# Substitutions in an antibody Fv directed at a small CPxCG-related zinc finger protein

The binder covered a surface of short strands and cysteine-bearing loops on a small CPxCG-related zinc finger protein from Halobacteriales. This surface combined hydrophobic side chains, exposed backbone and scattered charges.

Target sequence: MDSDGDSDDGDTVNQIPRQAVECGVVECPLCGRQFADVDEVLVTFGTGEATPSTADAVECHVCGGVTFIGSG

Starting Fv: VH: DVQLQESGPSLVKPSQTLSLTCSVTGDYDPDEYWSWIRKFPGNRLEYMGYVSGDGDSNYNPSLKSRISITRDTSKNQYYLDLNSVTTEDTATYYCANSSFDYWGQGTLVTVSA VL: DIVLTQSPATLSVTPGNSVSLSCRASQSIRRALHWYQQKSHESPRLLIKYASILLSGIPSRFRGRGRGTRFRLSINSVETEDFGMYFCQQSVQRTKTFGGGTKLEIK

Predicted complex (target, then binder):
Amino acid sequence: MDSDGDSDDGDTVNQIPRQAVECGVVECPLCGRQFADVDEVLVTFGTGEATPSTADAVECHVCGGVTFIGSG
Amino acid sequence: DVQLQESGPSLVKPSQTLSLTCSVTGDYDPDEYWSWIRKFPGNRLEYMGYVSGDGDSNYNPSLKSRISITRDTSKNQYYLDLNSVTTEDTATYYCANSSFDYWGQGTLVTVSA
Amino acid sequence: DIVLTQSPATLSVTPGNSVSLSCRASQSIRRALHWYQQKSHESPRLLIKYASILLSGIPSRFRGRGRGTRFRLSINSVETEDFGMYFCQQSVQRTKTFGGGTKLEIK
């Protein structure tokens, strides 16, 4: 039981579809930078390698903003 | 393997422009953005803004009418200009990279008559 | 703006004891919460990214947890080099914000 955190349900400002990440066609919603190699900006909150199918977010190397990967 | 160093005056009079330089050396990404952050007496940190490798910039709205962050790619230098300073702008000023894992040593700027 | 509220403002501890620091966000930032240590006369040092990911070189006695709006930083068996300021910071916006800090001091 996770009593330390709040619900993580939909208040985030920026999200991109997983399908876009898997296709490698990703633009940062905050600054507009297109990523030449999306694999280099992937973040996972769990263990293991971050891949387009498993990552939780991207971290923009231009603006430093974090964009979460959603279901659609 | 990235070093950042702030330089500029340590004392500025009210109503003048505070101008600082961040010099970057080492193995840096030319597309990376560079930020300015300041720490007030009393230990509060304030993010001021950034300039990216391609010249895009964004500023904290609280400073937007007074701040400019610019770059000179030929010198690998990044500049902070803060206009119309008051004693409330007294702070230690830092530059940092986009992920905030490299910071300069900081430079204390005092605004005093 | 997303406000980060840290508590307590000051935390006094005897070395060897464990502590927990709190950071609360005014709205959900999911896991985009990062922790910094700043010792006297030093620049901030990034300890933890994304609420719980410990950076390389940071001792394993540091641990982060939380998501959404409530986050904690724990230090197991505090050592003398741990005293200083601790800040949380969000990265969901272009304009980053920091918490007000917790001063960890010797009891």

All structures and binding outcomes described here came from computation, and none from experiment. Residues were numbered sequentially along each chain, without an antibody numbering scheme.

Initially, the heavy chain covered the target's H61–G64 segment and reached R33, while the light chain met target L30, F45, E59, V66 and F68. Each candidate was built on, and compared with, the best design so far, termed the reference.

## Heavy D29N, heavy Y33V and light S91V

Heavy D29N, heavy Y33V and light S91V together underperformed the starting design in silico. Heavy Y33 had lain against target H61–G64 and hydrogen-bonded to the C63 backbone, light S91 had paired backbones with target V66, and heavy D29 had lacked a stable contact. The candidate could not be placed reliably, leaving the cause unresolved.

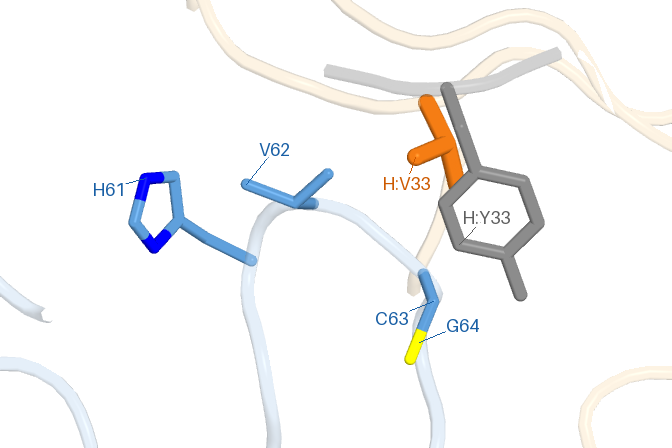
Heavy Y33V is shown beside target H61–G64, with the old side chain gray, the new one orange and target residues blue. The close-ups each come from a single predicted structure, whose polar contacts are dashed; the text counts only contacts that most of the models share.

## Heavy D56F, light Y50R and light R94K

With heavy D56F, light Y50R and light R94K, the Fv was predicted to bind far more weakly. Heavy D56 had no steady partner, but light Y50 had contacted target V43, F45, E59 and V66, and light R94 target L30 and C31. No dependable complex emerged; placing arginine against a largely hydrophobic patch may have contributed.

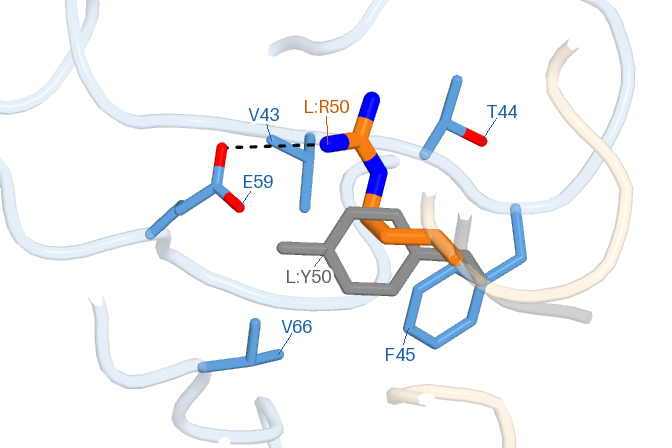
Light Y50R is shown with target V43, F45, E59 and V66.

## Light V92K

Light V92K alone was expected to reduce affinity sharply. This CDR-L3 valine had rested against target F68, whereas the lysine variant had no well-defined binding mode. A positive charge was probably poorly accommodated beside the aromatic ring.

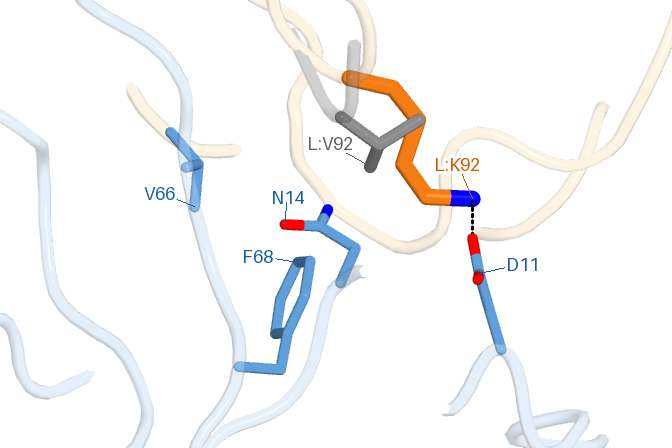
Light V92K appears with target D11, N14, V66 and F68.

## Heavy Y33D

Heavy Y33D underperformed in silico. Where the CDR-H1 tyrosine had spanned target H61–G64, aspartate reached only V62. A new hydrogen bond from heavy S98 to the target H61 backbone apparently could not offset a small, charged residue here.

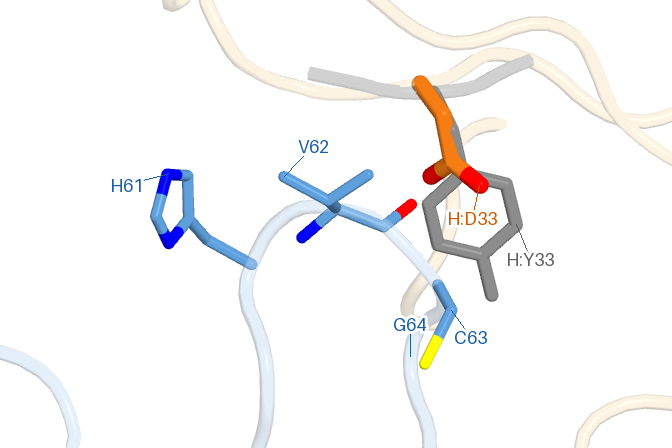
Heavy Y33D is drawn against target H61–G64.

## Heavy E32Y, heavy Y33Q and light S28N

Heavy E32Y, heavy Y33Q and light S28N left predicted affinity about the same and were not retained. Heavy Q33 packed only against target V62, but heavy Y32 settled against target H61, which glutamate had merely grazed, possibly compensating. Light N28 lost a marginal contact with target D11.

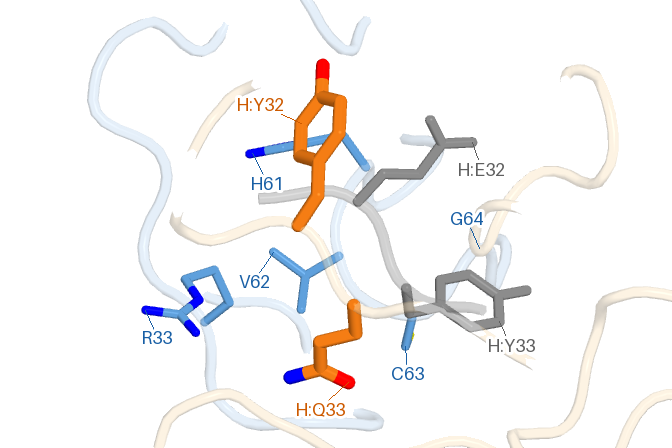
Heavy Y33Q and E32Y appear with target R33 and H61–G64.

## Heavy Y50R, light V92N and light R94Y

Much weaker binding was predicted for heavy Y50R, light V92N and light R94Y. The original residues had contacted target C63, F68 and the L30–C31 pair, respectively, and the candidate's placement was uncertain. A polar residue at light 92 echoed V92K, although its effect was not isolated.

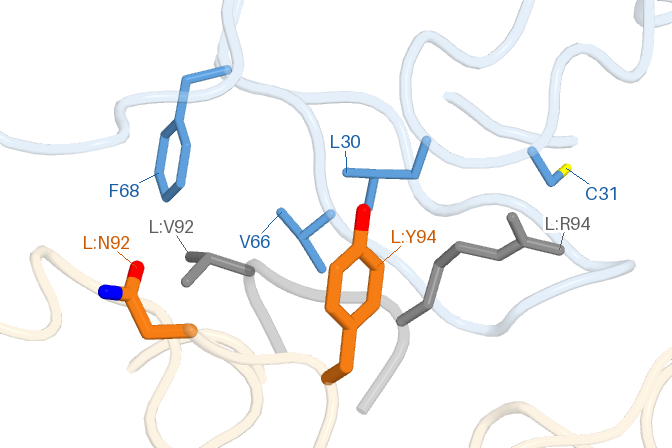
Light R94Y and V92N are shown with target L30, C31, V66 and F68.

## Light R31E

Light R31E outperformed the starting design in silico and became the reference. Both arginine and glutamate at this CDR-L1 position lay against target F45. Elsewhere, heavy D56 gained a salt bridge to target R33, while light R30 lost its hydrogen bond to target Q15 and light V92 its packing against target F68. The local contacts did not explain the gain.

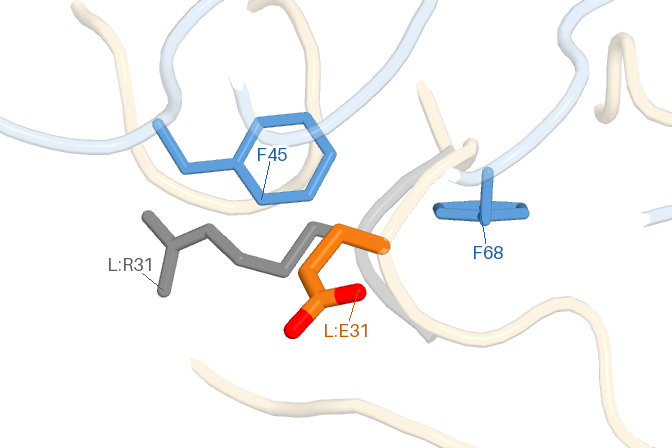
Light R31E is drawn with target F45 and F68.

## Heavy Y33F, light S91G and light R94V

Combining heavy Y33F, light S91G and light R94V was expected to reduce affinity. Heavy F33 kept target V62 and C63 but lost H61 and G64, including the reference's hydrogen bond to the G64 backbone. Light V94 kept target L30 but lost C31 and C63. Light G91 preserved the backbone bond to target V66, and light R30 regained target Q15, so thinner packing seemed the likelier cause.

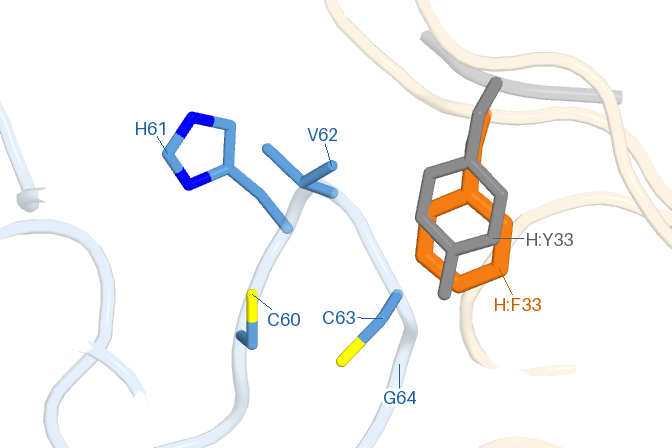
Heavy Y33F appears beside target C60–G64.

## Heavy S98N, light R30K and light Q93K

Heavy S98N, light R30K and light Q93K roughly matched the reference in silico and were set aside. Light K30, like arginine, contacted target V13 and F68, while light Q27, S28 and K93 picked up target T12. Heavy N98 only skimmed the target, and heavy Y33 lost packing against target C63 and G64. Gains and losses may have cancelled.

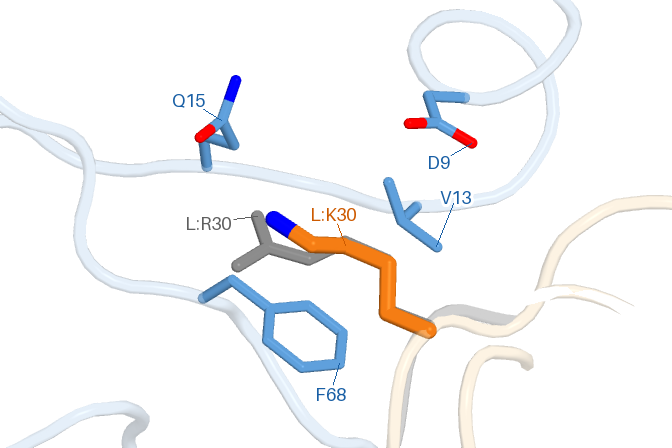
Light R30K is shown with target D9, V13, Q15 and F68.

## Heavy Y33N, light V92L and light R94L

The candidate carrying heavy Y33N, light V92L and light R94L was predicted to bind more tightly and became the reference. Light L92 replaced valine's glancing contacts with packing against target V13 and F68 and a backbone hydrogen bond to N14. Light L94 retained target L30 and C63. Heavy N33 covered less than tyrosine but hydrogen-bonded to the target H61 backbone, as heavy S98 now did to that of V62. The leucines plausibly suited their nonpolar neighbours, though no substitution could be credited individually.

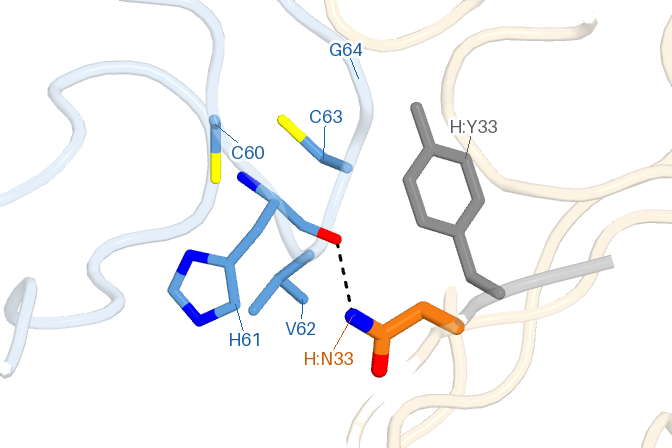
Heavy Y33N is drawn beside target C60–G64.

## Heavy E32S, heavy S98N and light Q93K

Predicted binding was essentially unchanged by heavy E32S, heavy S98N and light Q93K, so the reference stood. Heavy 32 remained without a stable partner, and light 93 remained peripheral. Heavy N98 kept serine's hydrogen bond to the target V62 backbone but lost that to H61.

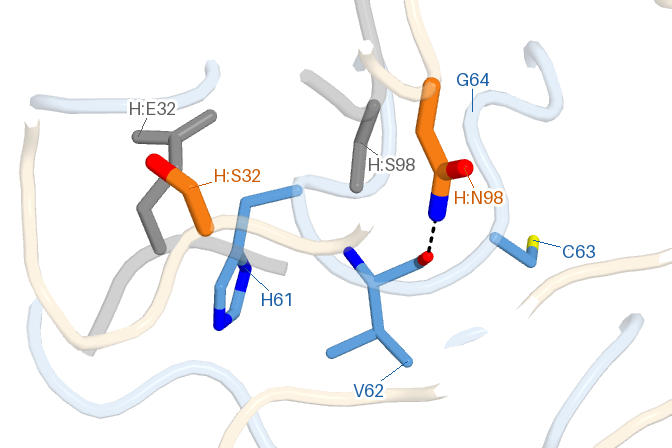
Heavy S98N and E32S appear with target H61–G64.

## Heavy S99Y

Heavy S99Y performed comparably to the reference in silico and was not kept. The CDR-H3 serine had brushed target E59, whereas tyrosine packed against E59 and H61, and light A32 gained target F68. The added contact brought no evident benefit.

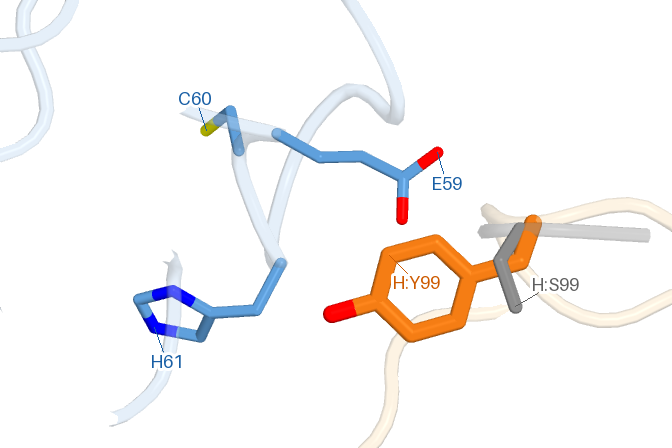
Heavy S99Y is shown with target E59, C60 and H61.

## Light I29E, Y50W and I53Q

Light I29E, Y50W and I53Q were together predicted to weaken binding. In CDR-L2, W50 still covered target V43, F45 and V66 but lost tyrosine's hydrogen bond to E59, and light Q53 exchanged packing against target F45 for a bond to the T44 backbone. Light 29 remained marginal. These losses, or the added charge, may have outweighed a new bond from heavy N33 to the target V62 backbone.

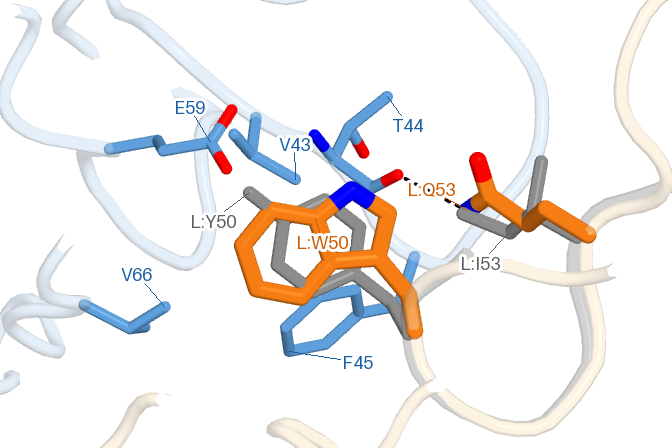
Light Y50W and I53Q are drawn with target V43–F45, E59 and V66.

## Heavy N33F, light S28V and light S91N

Heavy N33F, light S28V and light S91N were expected to enhance affinity and were carried forward. Heavy F33 traded asparagine's hydrogen bond for packing across target H61–G64. Light N91 preserved the backbone pairing with target V66, packed against it and added a hydrogen bond to the G64 backbone, while light V28 stayed peripheral. Fuller coverage around target G64 probably outweighed the loss of the heavy S98 bond to target V62 and of light A32 packing against target V66.

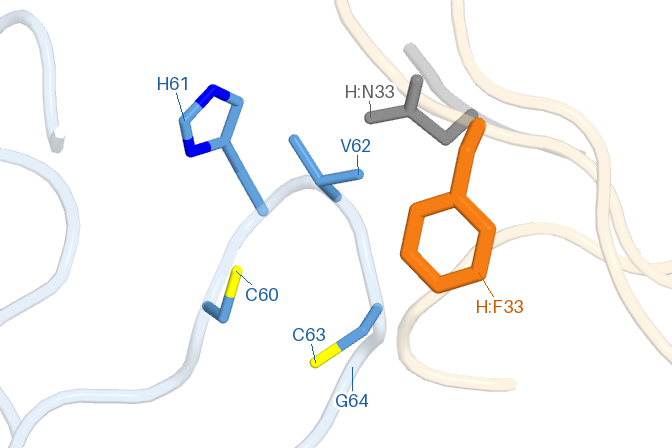
Heavy N33F appears against target C60–G64.

## Heavy S98D

Heavy S98D underperformed the new reference in silico. Serine had only grazed target H61, V62 and G64, and aspartate similarly skirted E59, H61 and G64. Repulsion from target E59 was a possible explanation, which such faint contacts could not establish.

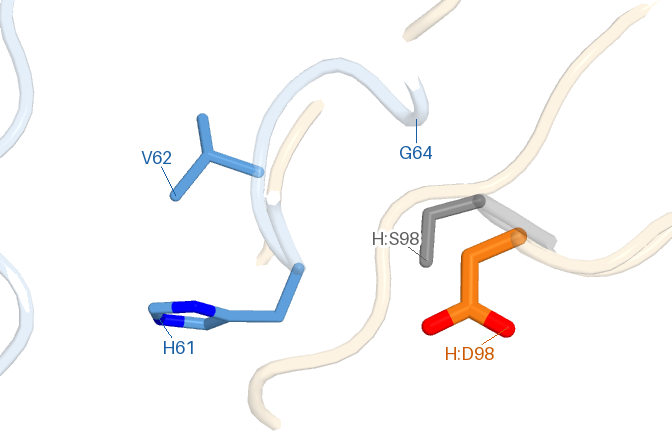
Heavy S98D is shown with target H61, V62 and G64.

## Heavy E32S

Heavy E32S made no appreciable difference to predicted affinity and was not adopted. A faint contact with target H61 disappeared. Elsewhere, light N91 gained target G65, light R30 lost target D9 and V13, and light L92 also lost V13, suggesting that these outlying contacts mattered little.

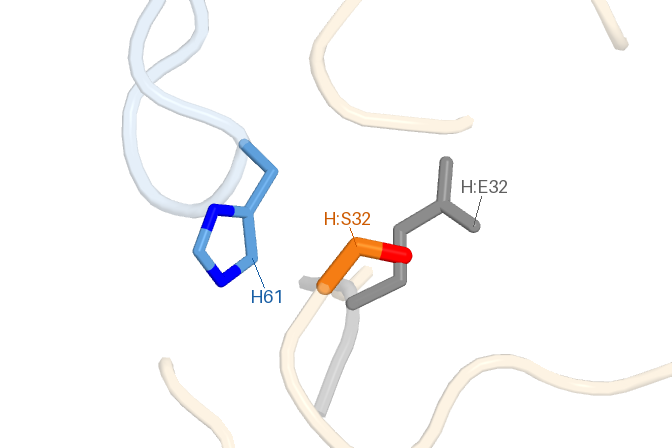
Heavy E32S is drawn beside target H61.

## Heavy F33Y, light E31D and light I53E

A large reduction in affinity was expected from heavy F33Y, light E31D and light I53E. Heavy F33 had covered target H61–G64, and both light residues had rested against target F45. No reliable arrangement was obtained for the candidate. Because earlier references had accommodated heavy Y33, suspicion fell on the light-chain substitutions, particularly the charge replacing isoleucine.

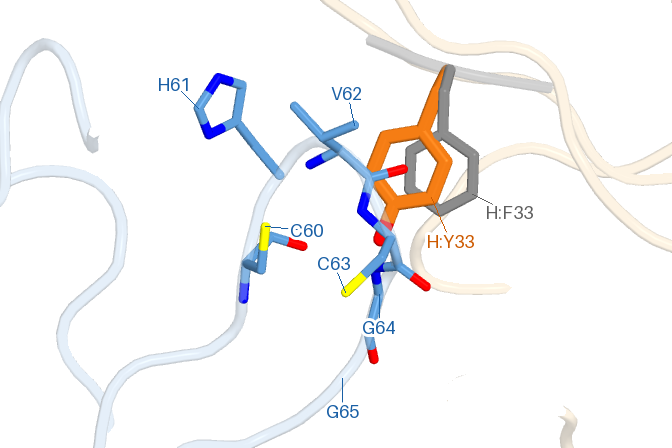
Heavy F33Y is shown with target C60–G65, with the variant laid onto the reference's pose.

## What the predictions favored

The best design overall carried heavy Y33F and light S28V, R31E, S91N, V92L and R94L. It was predicted to bind far more tightly than the starting Fv, although its interface was modelled with only moderate confidence.

Final Fv: VH: DVQLQESGPSLVKPSQTLSLTCSVTGDYDPDEFWSWIRKFPGNRLEYMGYVSGDGDSNYNPSLKSRISITRDTSKNQYYLDLNSVTTEDTATYYCANSSFDYWGQGTLVTVSA VL: DIVLTQSPATLSVTPGNSVSLSCRASQVIREALHWYQQKSHESPRLLIKYASILLSGIPSRFRGRGRGTRFRLSINSVETEDFGMYFCQQNLQLTKTFGGGTKLEIK

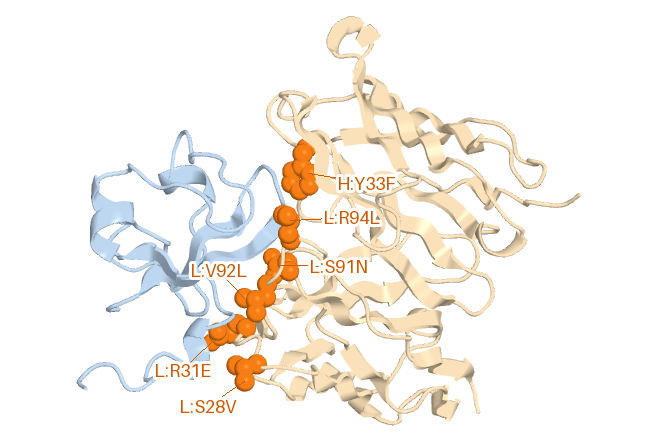
The whole final complex is shown with the target pale blue, the binder pale orange and side chains differing from the start as orange spheres.

The predictions favored nonpolar packing combined with hydrogen bonds to the target backbone. Heavy F33 and Y50 covered the loop around target V62 and C63, while light N91 and K96 bonded to the backbone of target C63, G64 and V66. Leucines at light 92 and 94 met target V13 and L30, and light Y50 and I53 covered target F45. Most of these preferences arose in combinations, and heavy 33 in particular depended on context: asparagine featured in a gain, and phenylalanine in both a gain and a loss.

Charge appeared best placed opposite a partner, with heavy D54 and D56 facing target R33, and light K49 facing target E59 alongside the light Y50 hydrogen bond. Glutamate was also preferred to arginine at light 31, despite lacking such a partner. Single substitutions argued against lysine at light 92 and aspartate at heavy 33 or 98. More tentatively, the predictions disfavored replacing light Y50 or making light 53 polar, and they offered no reward for the substitutions tried at heavy 32, heavy 99 or light 93.